Tuning an antibody against a DUF3717 domain protein

The surface this antibody covers is a patch of helices, largely hydrophobic but flanked by charged residues, together with an adjoining loop. It belongs to a DUF3717 domain-containing protein from Burkholderiales.

The target sequence: MDITLSELEEAINYWRSLRPSRGEERALSPEVDALATVYAMMIFKQEKTIPMEQIDHTSQQLLESWRNKGN

The starting heavy and light variable domains: VH: QVQLVQSGAEVKKPGASVKLSCKASGFTFTDSYMSWVRQAPGQGLEWMGEIDPKDGETNYAQKFQGRVTITADTSTSTAYMELSSLRSEDTAVYYCARIDVVKFPGVGIIFYIGIDSWGQGTLVTVSS VL: DIQMTQSPSSLSASVGDKVTITCHASQGNKVGLAWYQQKPGKAPKPLIYAASILQSGVPSRFSGGGSGADYTLTISSLQPEDFATYYCQQGTSGFSTFGQGTKVEIK

Backbone model:
Amino acid sequence: MDITLSELEEAINYWRSLRPSRGEERALSPEVDALATVYAMMIFKQEKTIPMEQIDHTSQQLLESWRNKGN
Amino acid sequence: QVQLVQSGAEVKKPGASVKLSCKASGFTFTDSYMSWVRQAPGQGLEWMGEIDPKDGETNYAQKFQGRVTITADTSTSTAYMELSSLRSEDTAVYYCARIDVVKFPGVGIIFYIGIDSWGQGTLVTVSS
Amino acid sequence: DIQMTQSPSSLSASVGDKVTITCHASQGNKVGLAWYQQKPGKAPKPLIYAASILQSGVPSRFSGGGSGADYTLTISSLQPEDFATYYCQQGTSGFSTFGQGTKVEIK
């Protein structure tokens, strides 16, 4: 299963609303940091999609939680 | 090809100011942040501050707040750094650097990636 | 401010050794964590961004890892050209800082 940039953007918005940045340095929450790492890598490599199995386990769990949020 | 070409070496007396330039080419100047980093002889790298050339907004390290001014001229794709009230401990090589950022749509949030390009460095010597 | 502590400050190793350099960030983010190599008299070169992703042209013997507050740079088999000082950097929106550096000397 592939994840698109749009799906990742939606997931980041979801998690940053639940886990806002903290501190004077505006450090990202661990959840947003994990997804932002994937997002930045996709932008840098100019990839519109990435296979789920190429994403770290933490980010996979965050994406699954985001997808299941209405259940 | 990204290039950052800095102005030449400077010799200054204590109490003076210095203004260094960094001409950028090979990328859209307003798409990246520009940073200044210095290195005193035998010492490590020291972040001084950054500018978003698109709106001129700056952030400075606390150590330099009040003495450093970073500006950008988008018409010439040139970043500047001015350091005032120079002291001998300001003797260093000063680097400009391009910060790669990812701008997240719709909310004004950026994700900081890191420096992907460095200028050649400018030696500033402060001596009486 | 973000506090960055690198260890060790320096090390000596033989060609072929595995070398590990660590960086502790008081408020670390993986996405803004980068590593640089600097040789004497030269500007730093980017090695790694986002804690673990190699910059183009960097040999595969270099790797990065970690998350949260603790990060590593590993050289799996040290080569003579790896004599340099290595710096970690943490950046966030509006602030950045470098570790103090790790000088790697080849025996």
């Amino acid at each position: 299963m592939d994840i698109t940039l749009s799906e990742l953007e939606e997931a980041i918005n979801y998690w940053r609303s639940l886990r806002p940045s903290r501190g004077e340095e505006r450090a990202l929450s661990p959840e947003v940091d994990a997804l932002a790492t994937v997002y930045a890598m996709m932008i840098f490599k100019q990839e519109k999609t990435i296979p789920m199995e190429q994403i770290d386990h933490t980010s996979q769990q965050l994406l699954e939680s985001w997808r299941n949020k209405g259940n | 090809q990204v290039q950052l070409v800095q102005s030449g070496a400077e010799v200054k007396k204590p109490g003076a100011s210095v203004k260094l330039s960094c001409k950028a080419s090979g990328f859209t100047f307003t798409d990246s942040y520009m940073s200044w980093v210095r290195q005193a002889p035998g010492q490590g790298l020291e972040w001084m501050g950054e500018i978003d050339p698109k709106d001129g907004e700056t952030n400075y390290a606390q150590k330099f707040q009040g003495r450093v001014t970073i500006t950008a001229d988008t018409s010439t794709s040139t970043a500047y750094m001015e350091l005032s009230s120079l002291r001998s401990e300001d003797t260093a090589v000063y680097y400009c650097a391009r910060i790669d950022v990812v701008k997240f749509p719709g909310v004004g949030i950026i994700f900081y990636i890191g420096i992907d390009s460095w200028g050649q460095g400018t030696l500033v010597t402060v001596s009486s | 401010d973000i506090q960055m502590t690198q260890s060790p400050s320096s090390l000596s190793a033989s060609v072929g050794d595995k070398v590990t350099i660590t960086c502790h960030a008081s408020q670390g983010n993986k996405v803004g964590l980068a590593w640089y190599q600097q040789k004497p008299g030269k500007a730093p070169k980017p090695l790694i961004y986002a804690a673990s992703i190699l910059q183009s042209g960097v040999p595969s013997r270099f790797s990065g890892g970690g998350s949260g507050a603790d990060y590593t740079l590993t050289i799996s088999s040290l080569q003579p050209e790896d004599f340099a000082t290595y710096y970690c950097q943490q950046g966030t929106s509006g602030f950045s800082t470098f570790g103090q550096g790790t000088k790697v000397e080849i025996k």

Every structure and effect here comes from computing and comparing models, not from measurement. Numbering is sequential along each chain; antibody residues are marked heavy or light, and the rest are the target's.

At the start, CDR-H3 lies across E9, I12, N13 and R16 and reaches L28, A36, Y39, A40 and I43. The light chain holds the loop at E25, A27 and L28, and helical residues from D33 to F44. Each mutant is compared with the parent sequence, the best design so far.

What happens with light N29Y, in CDR-L1? Predicted affinity decreases. The asparagine rests against A27, L28 and D33 and hydrogen-bonds to the backbone of L28. Tyrosine still touches L28 and D33 but loses A27 and the bond, and light T92 loses its own bond to E25. The ring probably cannot match the compact amide's fit against this loop.

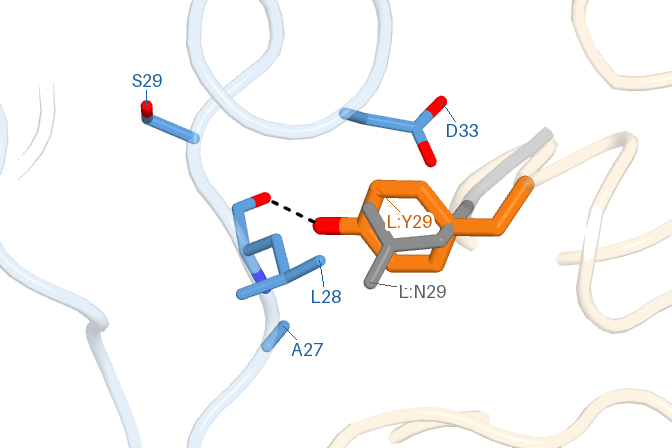
Light N29Y beside A27, L28, S29 and D33, with the old side chain gray, the new one orange and target residues blue. These views use one predicted model apiece and draw its polar contacts as dashes; the text follows the consensus of the predictions, so the two can differ.

How does CDR-H3 take heavy F104M/P105M/I113M? The modelled interface deteriorates. Heavy M104 keeps the phenylalanine's contacts with E9, I12 and Y39 but not N13, and heavy M105 only grazes E9, where proline was well seated. Heavy M113 settles onto A40, which isoleucine merely brushed, while heavy F111 leaves I12. The losses seem to outweigh the gain, though no single substitution can be blamed.

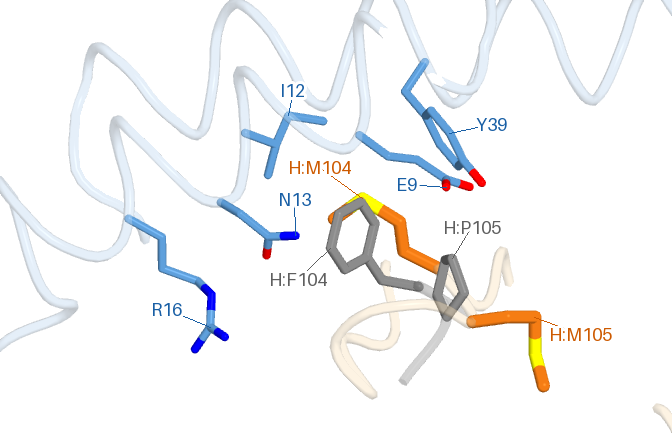
Heavy F104M/P105M with target E9, I12, N13, R16 and Y39.

What about heavy V107Q/light V31W? This mutant is predicted to bind far worse. In the parent sequence, heavy V107 leans on R16, while light V31 sits against A36 and T37 and bonds to D33 through its backbone. The mutant cannot be placed reliably on the target, so its contacts are unknown. Tryptophan may be too bulky for the valine's niche, but the glutamine could also contribute.

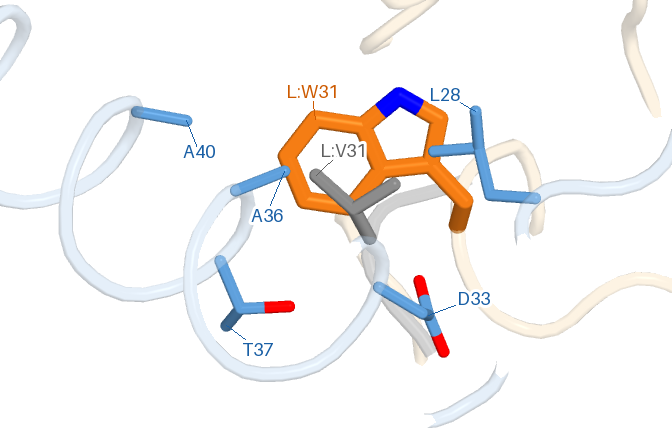
Light V31W among target L28, D33, A36, T37 and A40.

What does one extra carbon do in heavy V102I? The substitution is computed to be favorable, and it enters the parent sequence. This CDR-H3 valine touches Y39, A40 and I43; isoleucine keeps them and extends to F44, apparently filling more of a hydrophobic surface with the same branched chemistry. Elsewhere, light T92 gains contact with A27, and light F95 with E25.

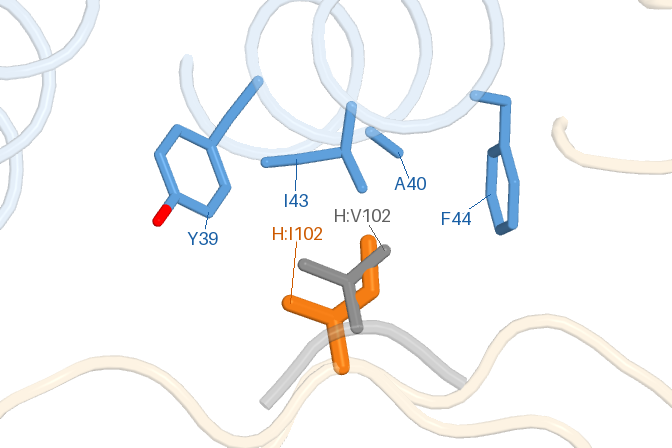
Heavy V102I with target Y39, A40, I43 and F44.

How does heavy I113L/light Y49E/light T92E fare? Predicted affinity decreases sharply. Beforehand, heavy I113 and the framework residue light Y49 both lie against F44, and light T92, in CDR-L3, touches A27 and bonds to the backbone of E25. No dependable arrangement emerges afterward. Negative charges beside hydrophobic F44 and acidic E25 are plausible causes, although neither is tested alone.

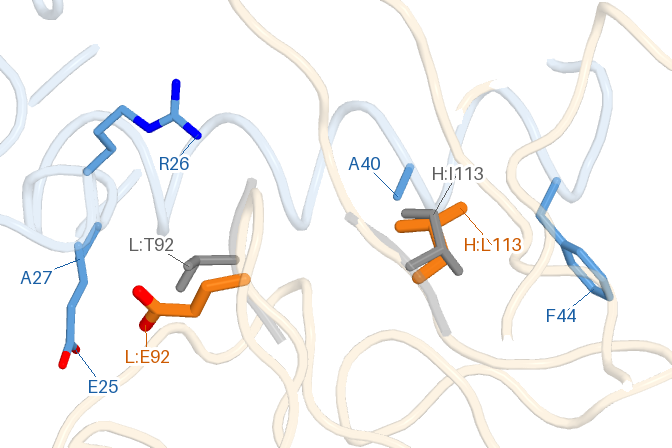
Light T92E/heavy I113L with target E25, R26, A27, A40 and F44.

And light A50S/S93I? The pair is computed to be strongly unfavorable. Light A50, in CDR-L2, only skims T37, and light S93, in CDR-L3, bonds to R26 through its backbone. The mutant's position on the target is uncertain, and these modest original contacts do not explain so large an effect.

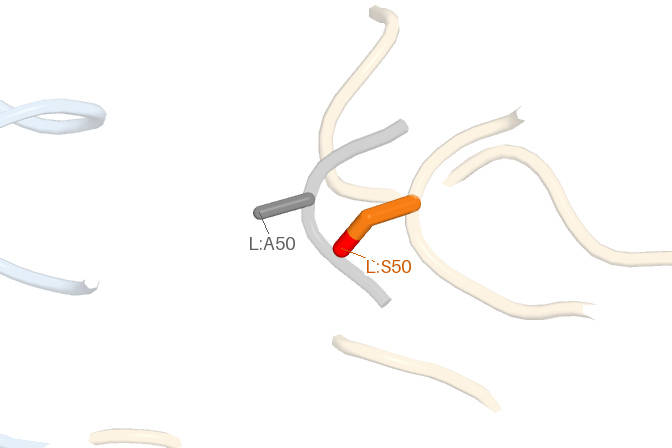
Light A50S, with no target residue near enough to be drawn.

What follows from heavy F104M/light G94R? Predicted affinity is about the same, and the parent sequence stays. Methionine again retains E9, I12 and Y39 while giving up N13. In CDR-L3, the glycine's backbone bond with E25 is traded for an arginine lying against R26, which brings positive charges close together. The effects may cancel, or each may be small.

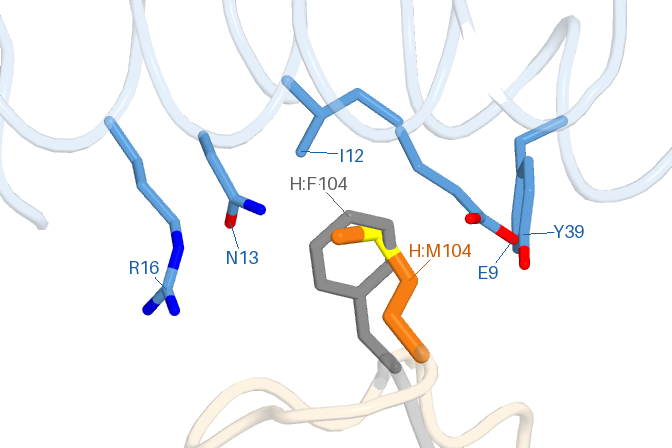
Heavy F104M beside target E9, I12, N13, R16 and Y39.

What if CDR-H3 acquires a side chain through heavy G106R? The mutant is predicted to bind worse. Glycine has no persistent contact, and arginine only brushes S6, E9 and E10, despite the acids' complementary charge. Meanwhile heavy F104 loses N13, heavy F111 loses Y39, and light T92 loses A27. Glycine may permit a loop shape that seats its neighbors.

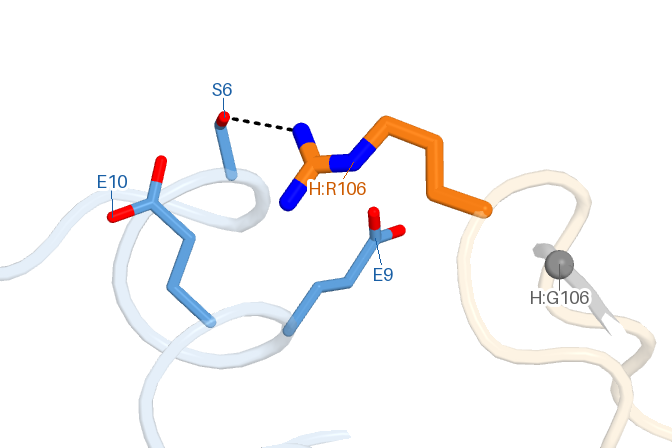
Heavy G106R near target S6, E9 and E10.

Where does light N29H/I53L lead? The modelled interface deteriorates. Histidine preserves the contacts with A27, L28 and D33 but lacks the bond to the L28 backbone. Leucine, in CDR-L2, meets M41 as isoleucine did. Contacts elsewhere with I12, T37 and A27 fall away. The echo of the tyrosine mutant suggests that the missing hydrogen bond matters.

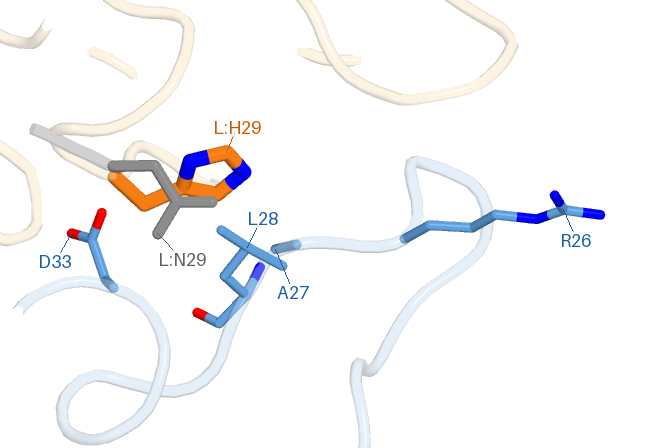
Light N29H with target R26, A27, L28 and D33.

What should we expect of heavy F104L/heavy F111Y/light N29S? Predicted affinity decreases greatly. In the parent sequence, heavy F104 and heavy F111 share I12 and Y39, the latter also covering L28 and A36, while light N29 bonds to L28. The mutant yields no trustworthy complex. Disturbing the helical and loop contacts together may be too much, but the causes cannot be separated.

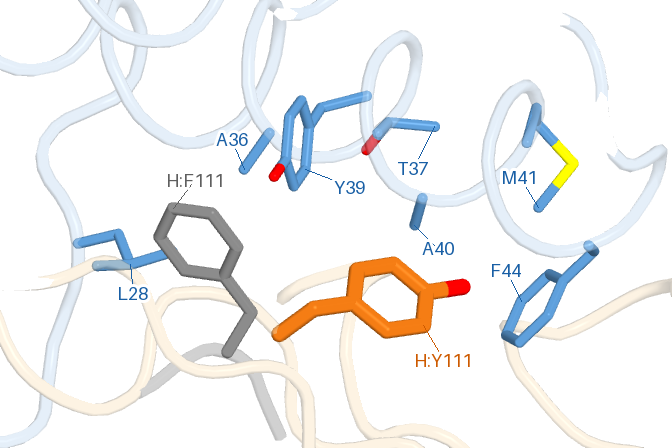
Heavy F111Y amid target residues including L28, A36, Y39 and A40.

How about heavy F104M/heavy V107I/light T92Y? The modelled interface improves, and this mutant becomes the parent sequence. Methionine holds E9, I12 and Y39 without N13. Heavy I107 just grazes R16, to which valine made a backbone bond. Light Y92 gives up threonine's hydrogen bond but lies against E25 as well as A27. The ring's broader coverage may help, though credit belongs to the set.

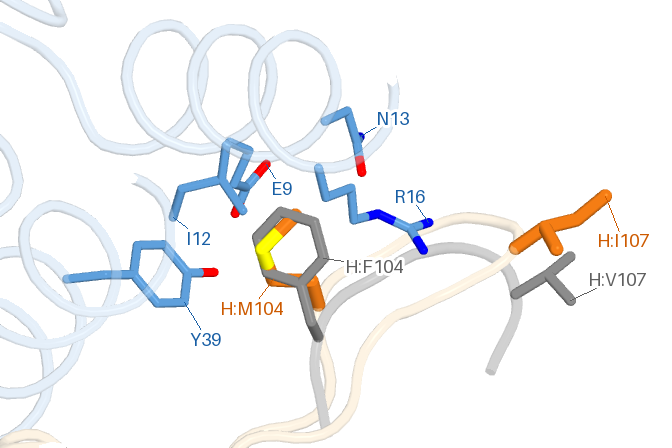
Heavy F104M/V107I with target E9, I12, N13, R16 and Y39.

What is the effect of light N29S/G91L? It is computed to be highly unfavorable. Serine bonds to D33 but abandons asparagine's bond to L28 and its close fit against both residues. Light position 91, in CDR-L3, has no lasting target contact as glycine or leucine. Light V31 also loses a backbone bond to T37, and light Y92 leaves E25. Serine may be too short, and leucine could act indirectly.

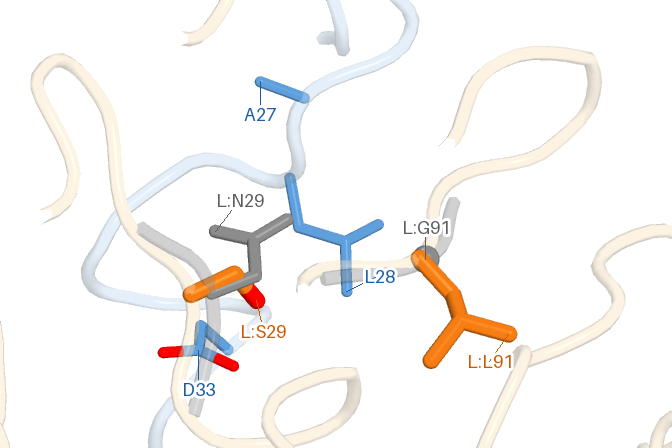
Light N29S/G91L with target A27, L28 and D33.

What comes of heavy I113T/light Q27A/light A50V? The antibody is predicted to bind much worse. Heavy T113 drops isoleucine's contact with F44, and light A27 loses glutamine's faint touch on target A27. Light V50 reaches F44, where alanine only skimmed T37. Yet heavy P105 leaves E9 and heavy F111 leaves I12 and Y39, suggesting that CDR-H3 has been unseated.

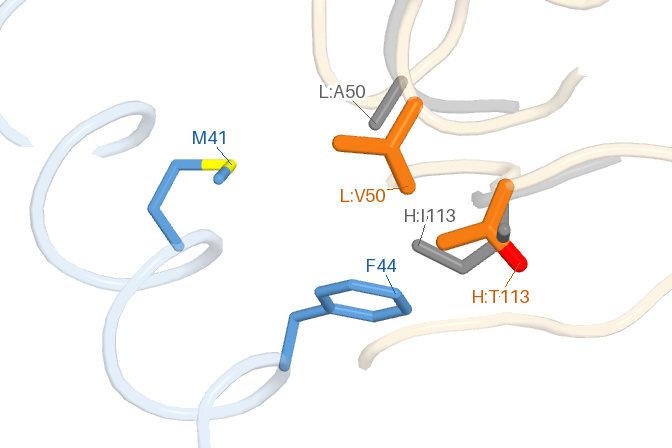
Light A50V/heavy I113T near target M41 and F44, with the old binder laid onto the new pose.

How does the complex respond to light K30Y/I53N? The modelled interface deteriorates severely. Light K30 had rested on T37 with its backbone bonded to D33, and light I53 had covered M41 and F44. No reliable placement is found for the mutant. Polar asparagine would seem a poor partner for that hydrophobic pair, but tyrosine's share is unknown.

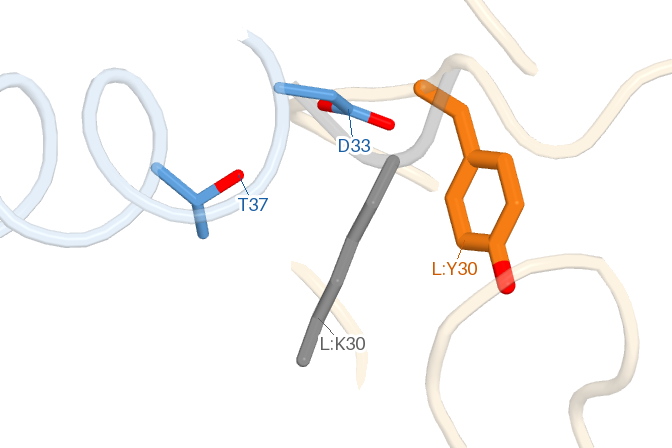
Light K30Y beside target D33 and T37.

And light G28K/K30R/Y92F? Predicted affinity decreases steeply. Light K28 brushes L28 and D33, hardly more than glycine did. Light R30 keeps the backbone bond to D33 but loses T37. Light F92 shifts from E25 and A27 to R26 and A27, and light F95 also leaves E25. A looser hold on E25 and T37 may be responsible, even though light D1 no longer sits near the like charge of E25.

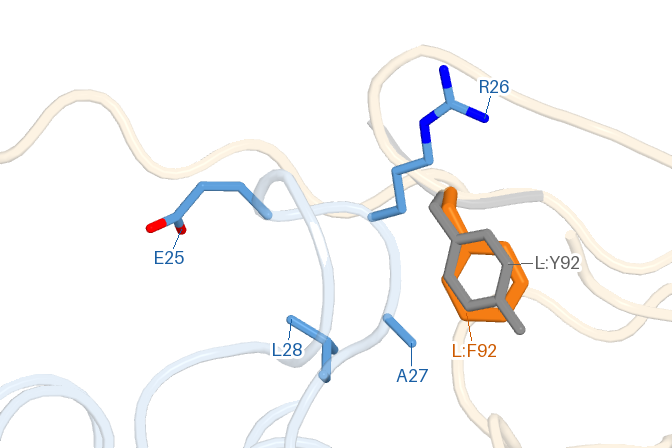
Light Y92F with target E25, R26, A27 and L28.

What does heavy D100W/F111L do in CDR-H3? Predicted affinity increases, and both substitutions join the parent sequence. Aspartate scarcely reached F44, whereas tryptophan lies against it. Leucine keeps A36 but surrenders the phenylalanine's contacts with I12, L28 and Y39. An aromatic partner for F44 plausibly outweighs those losses, although neither substitution is examined alone.

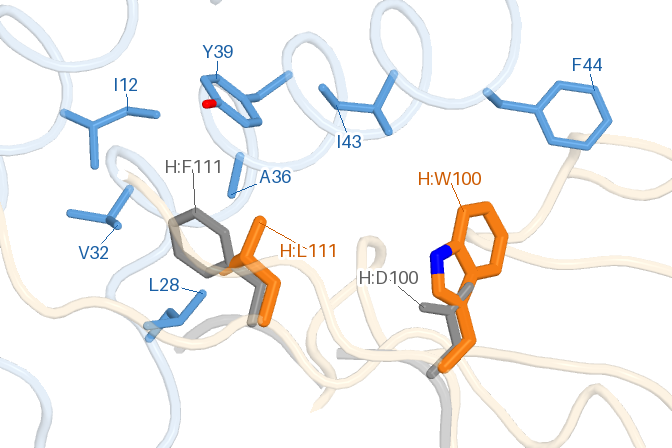
Heavy D100W/F111L with target residues including I12, L28, A36, Y39 and F44.

What about adding a charge to CDR-L2 with light Q55E? The substitution is computed to be roughly neutral and is not kept. Glutamine has only a glancing contact with F44, and glutamate has no consistent one, so there seems little to lose at this edge.

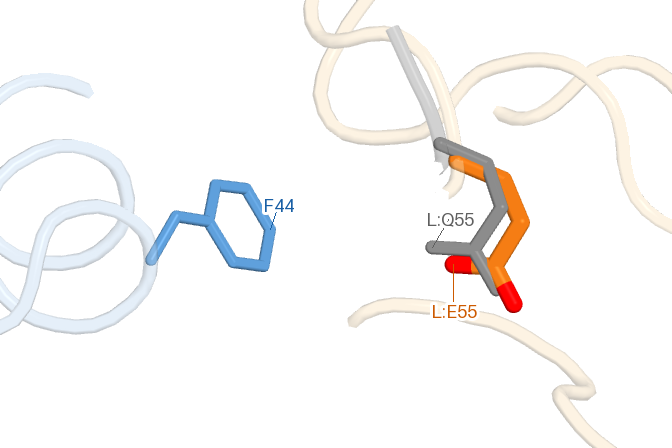
Light Q55E near target F44.

How does heavy Y112F/light N29G/light F95T turn out? It is predicted to bind worse. Heavy position 112 makes no stable target contact with either ring. Light G29 loses A27, L28 and the hydrogen bond, leaving a faint touch on D33, and light T95 loses the phenylalanine's contact with E25. Light V31 also drops its bond to T37. Heavy I107 gains I12, apparently too little to compensate.

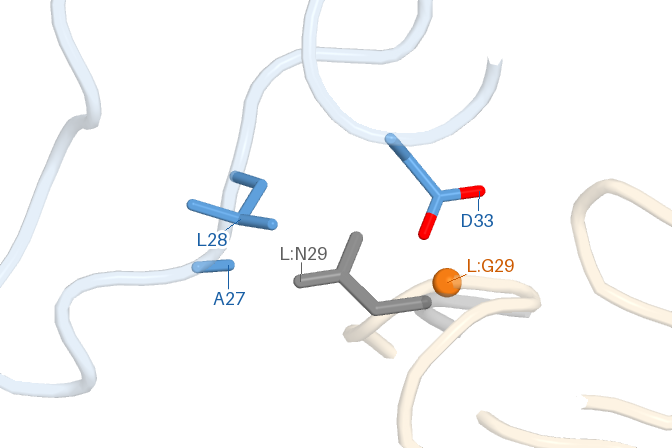
Light N29G with target A27, L28 and D33.

The best design therefore carries heavy D100W/V102I/F104M/V107I/F111L and light T92Y. It is predicted to bind far better than the start, with moderate confidence in its modelled interface.

Its sequence: VH: QVQLVQSGAEVKKPGASVKLSCKASGFTFTDSYMSWVRQAPGQGLEWMGEIDPKDGETNYAQKFQGRVTITADTSTSTAYMELSSLRSEDTAVYYCARIWVIKMPGIGIILYIGIDSWGQGTLVTVSS VL: DIQMTQSPSSLSASVGDKVTITCHASQGNKVGLAWYQQKPGKAPKPLIYAASILQSGVPSRFSGGGSGADYTLTISSLQPEDFATYYCQQGYSGFSTFGQGTKVEIK

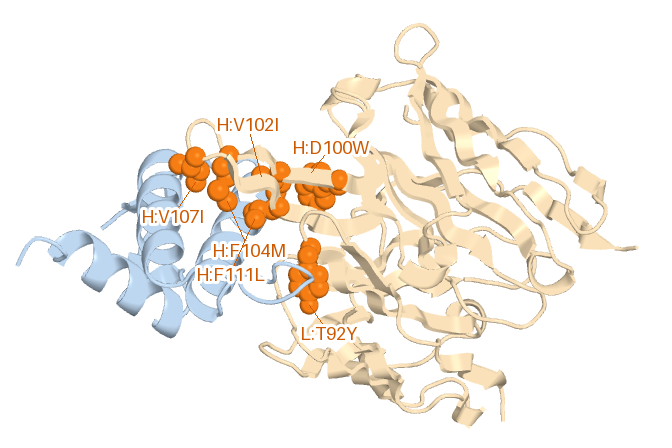
The whole final complex, with the target pale blue, the antibody pale orange and side chains that differ from the start as orange spheres.

What, then, does this target want? On its helices, the predictions favor hydrophobic side chains. The clearest case is isoleucine at heavy 102, over Y39, A40 and I43. Heavy W100 on F44, heavy M104 on E9, I12 and Y39, heavy I107 on E9 and N13, and heavy L111 on A36 are supported only in combination. Light I53 covers M41 and F44, and heavy I109 rests on R16.

Around the target's loop, the predictions favor precise hydrogen bonding: asparagine at light 29 for the L28 backbone, the backbones of light K30 and light V31 for nearby D33, and those of light D1 and light I2 for E25. Light Y92 and light F95 add rings against E25. Every mutant replacing light N29 is computed to be unfavorable, as is arginine in place of heavy G106. Less certainly, since the substitutions come in groups, the predictions argue against replacing heavy I113 or light K30, adding bulk at light 31, or swapping the hydrophobic partners of M41 and F44 for polar ones.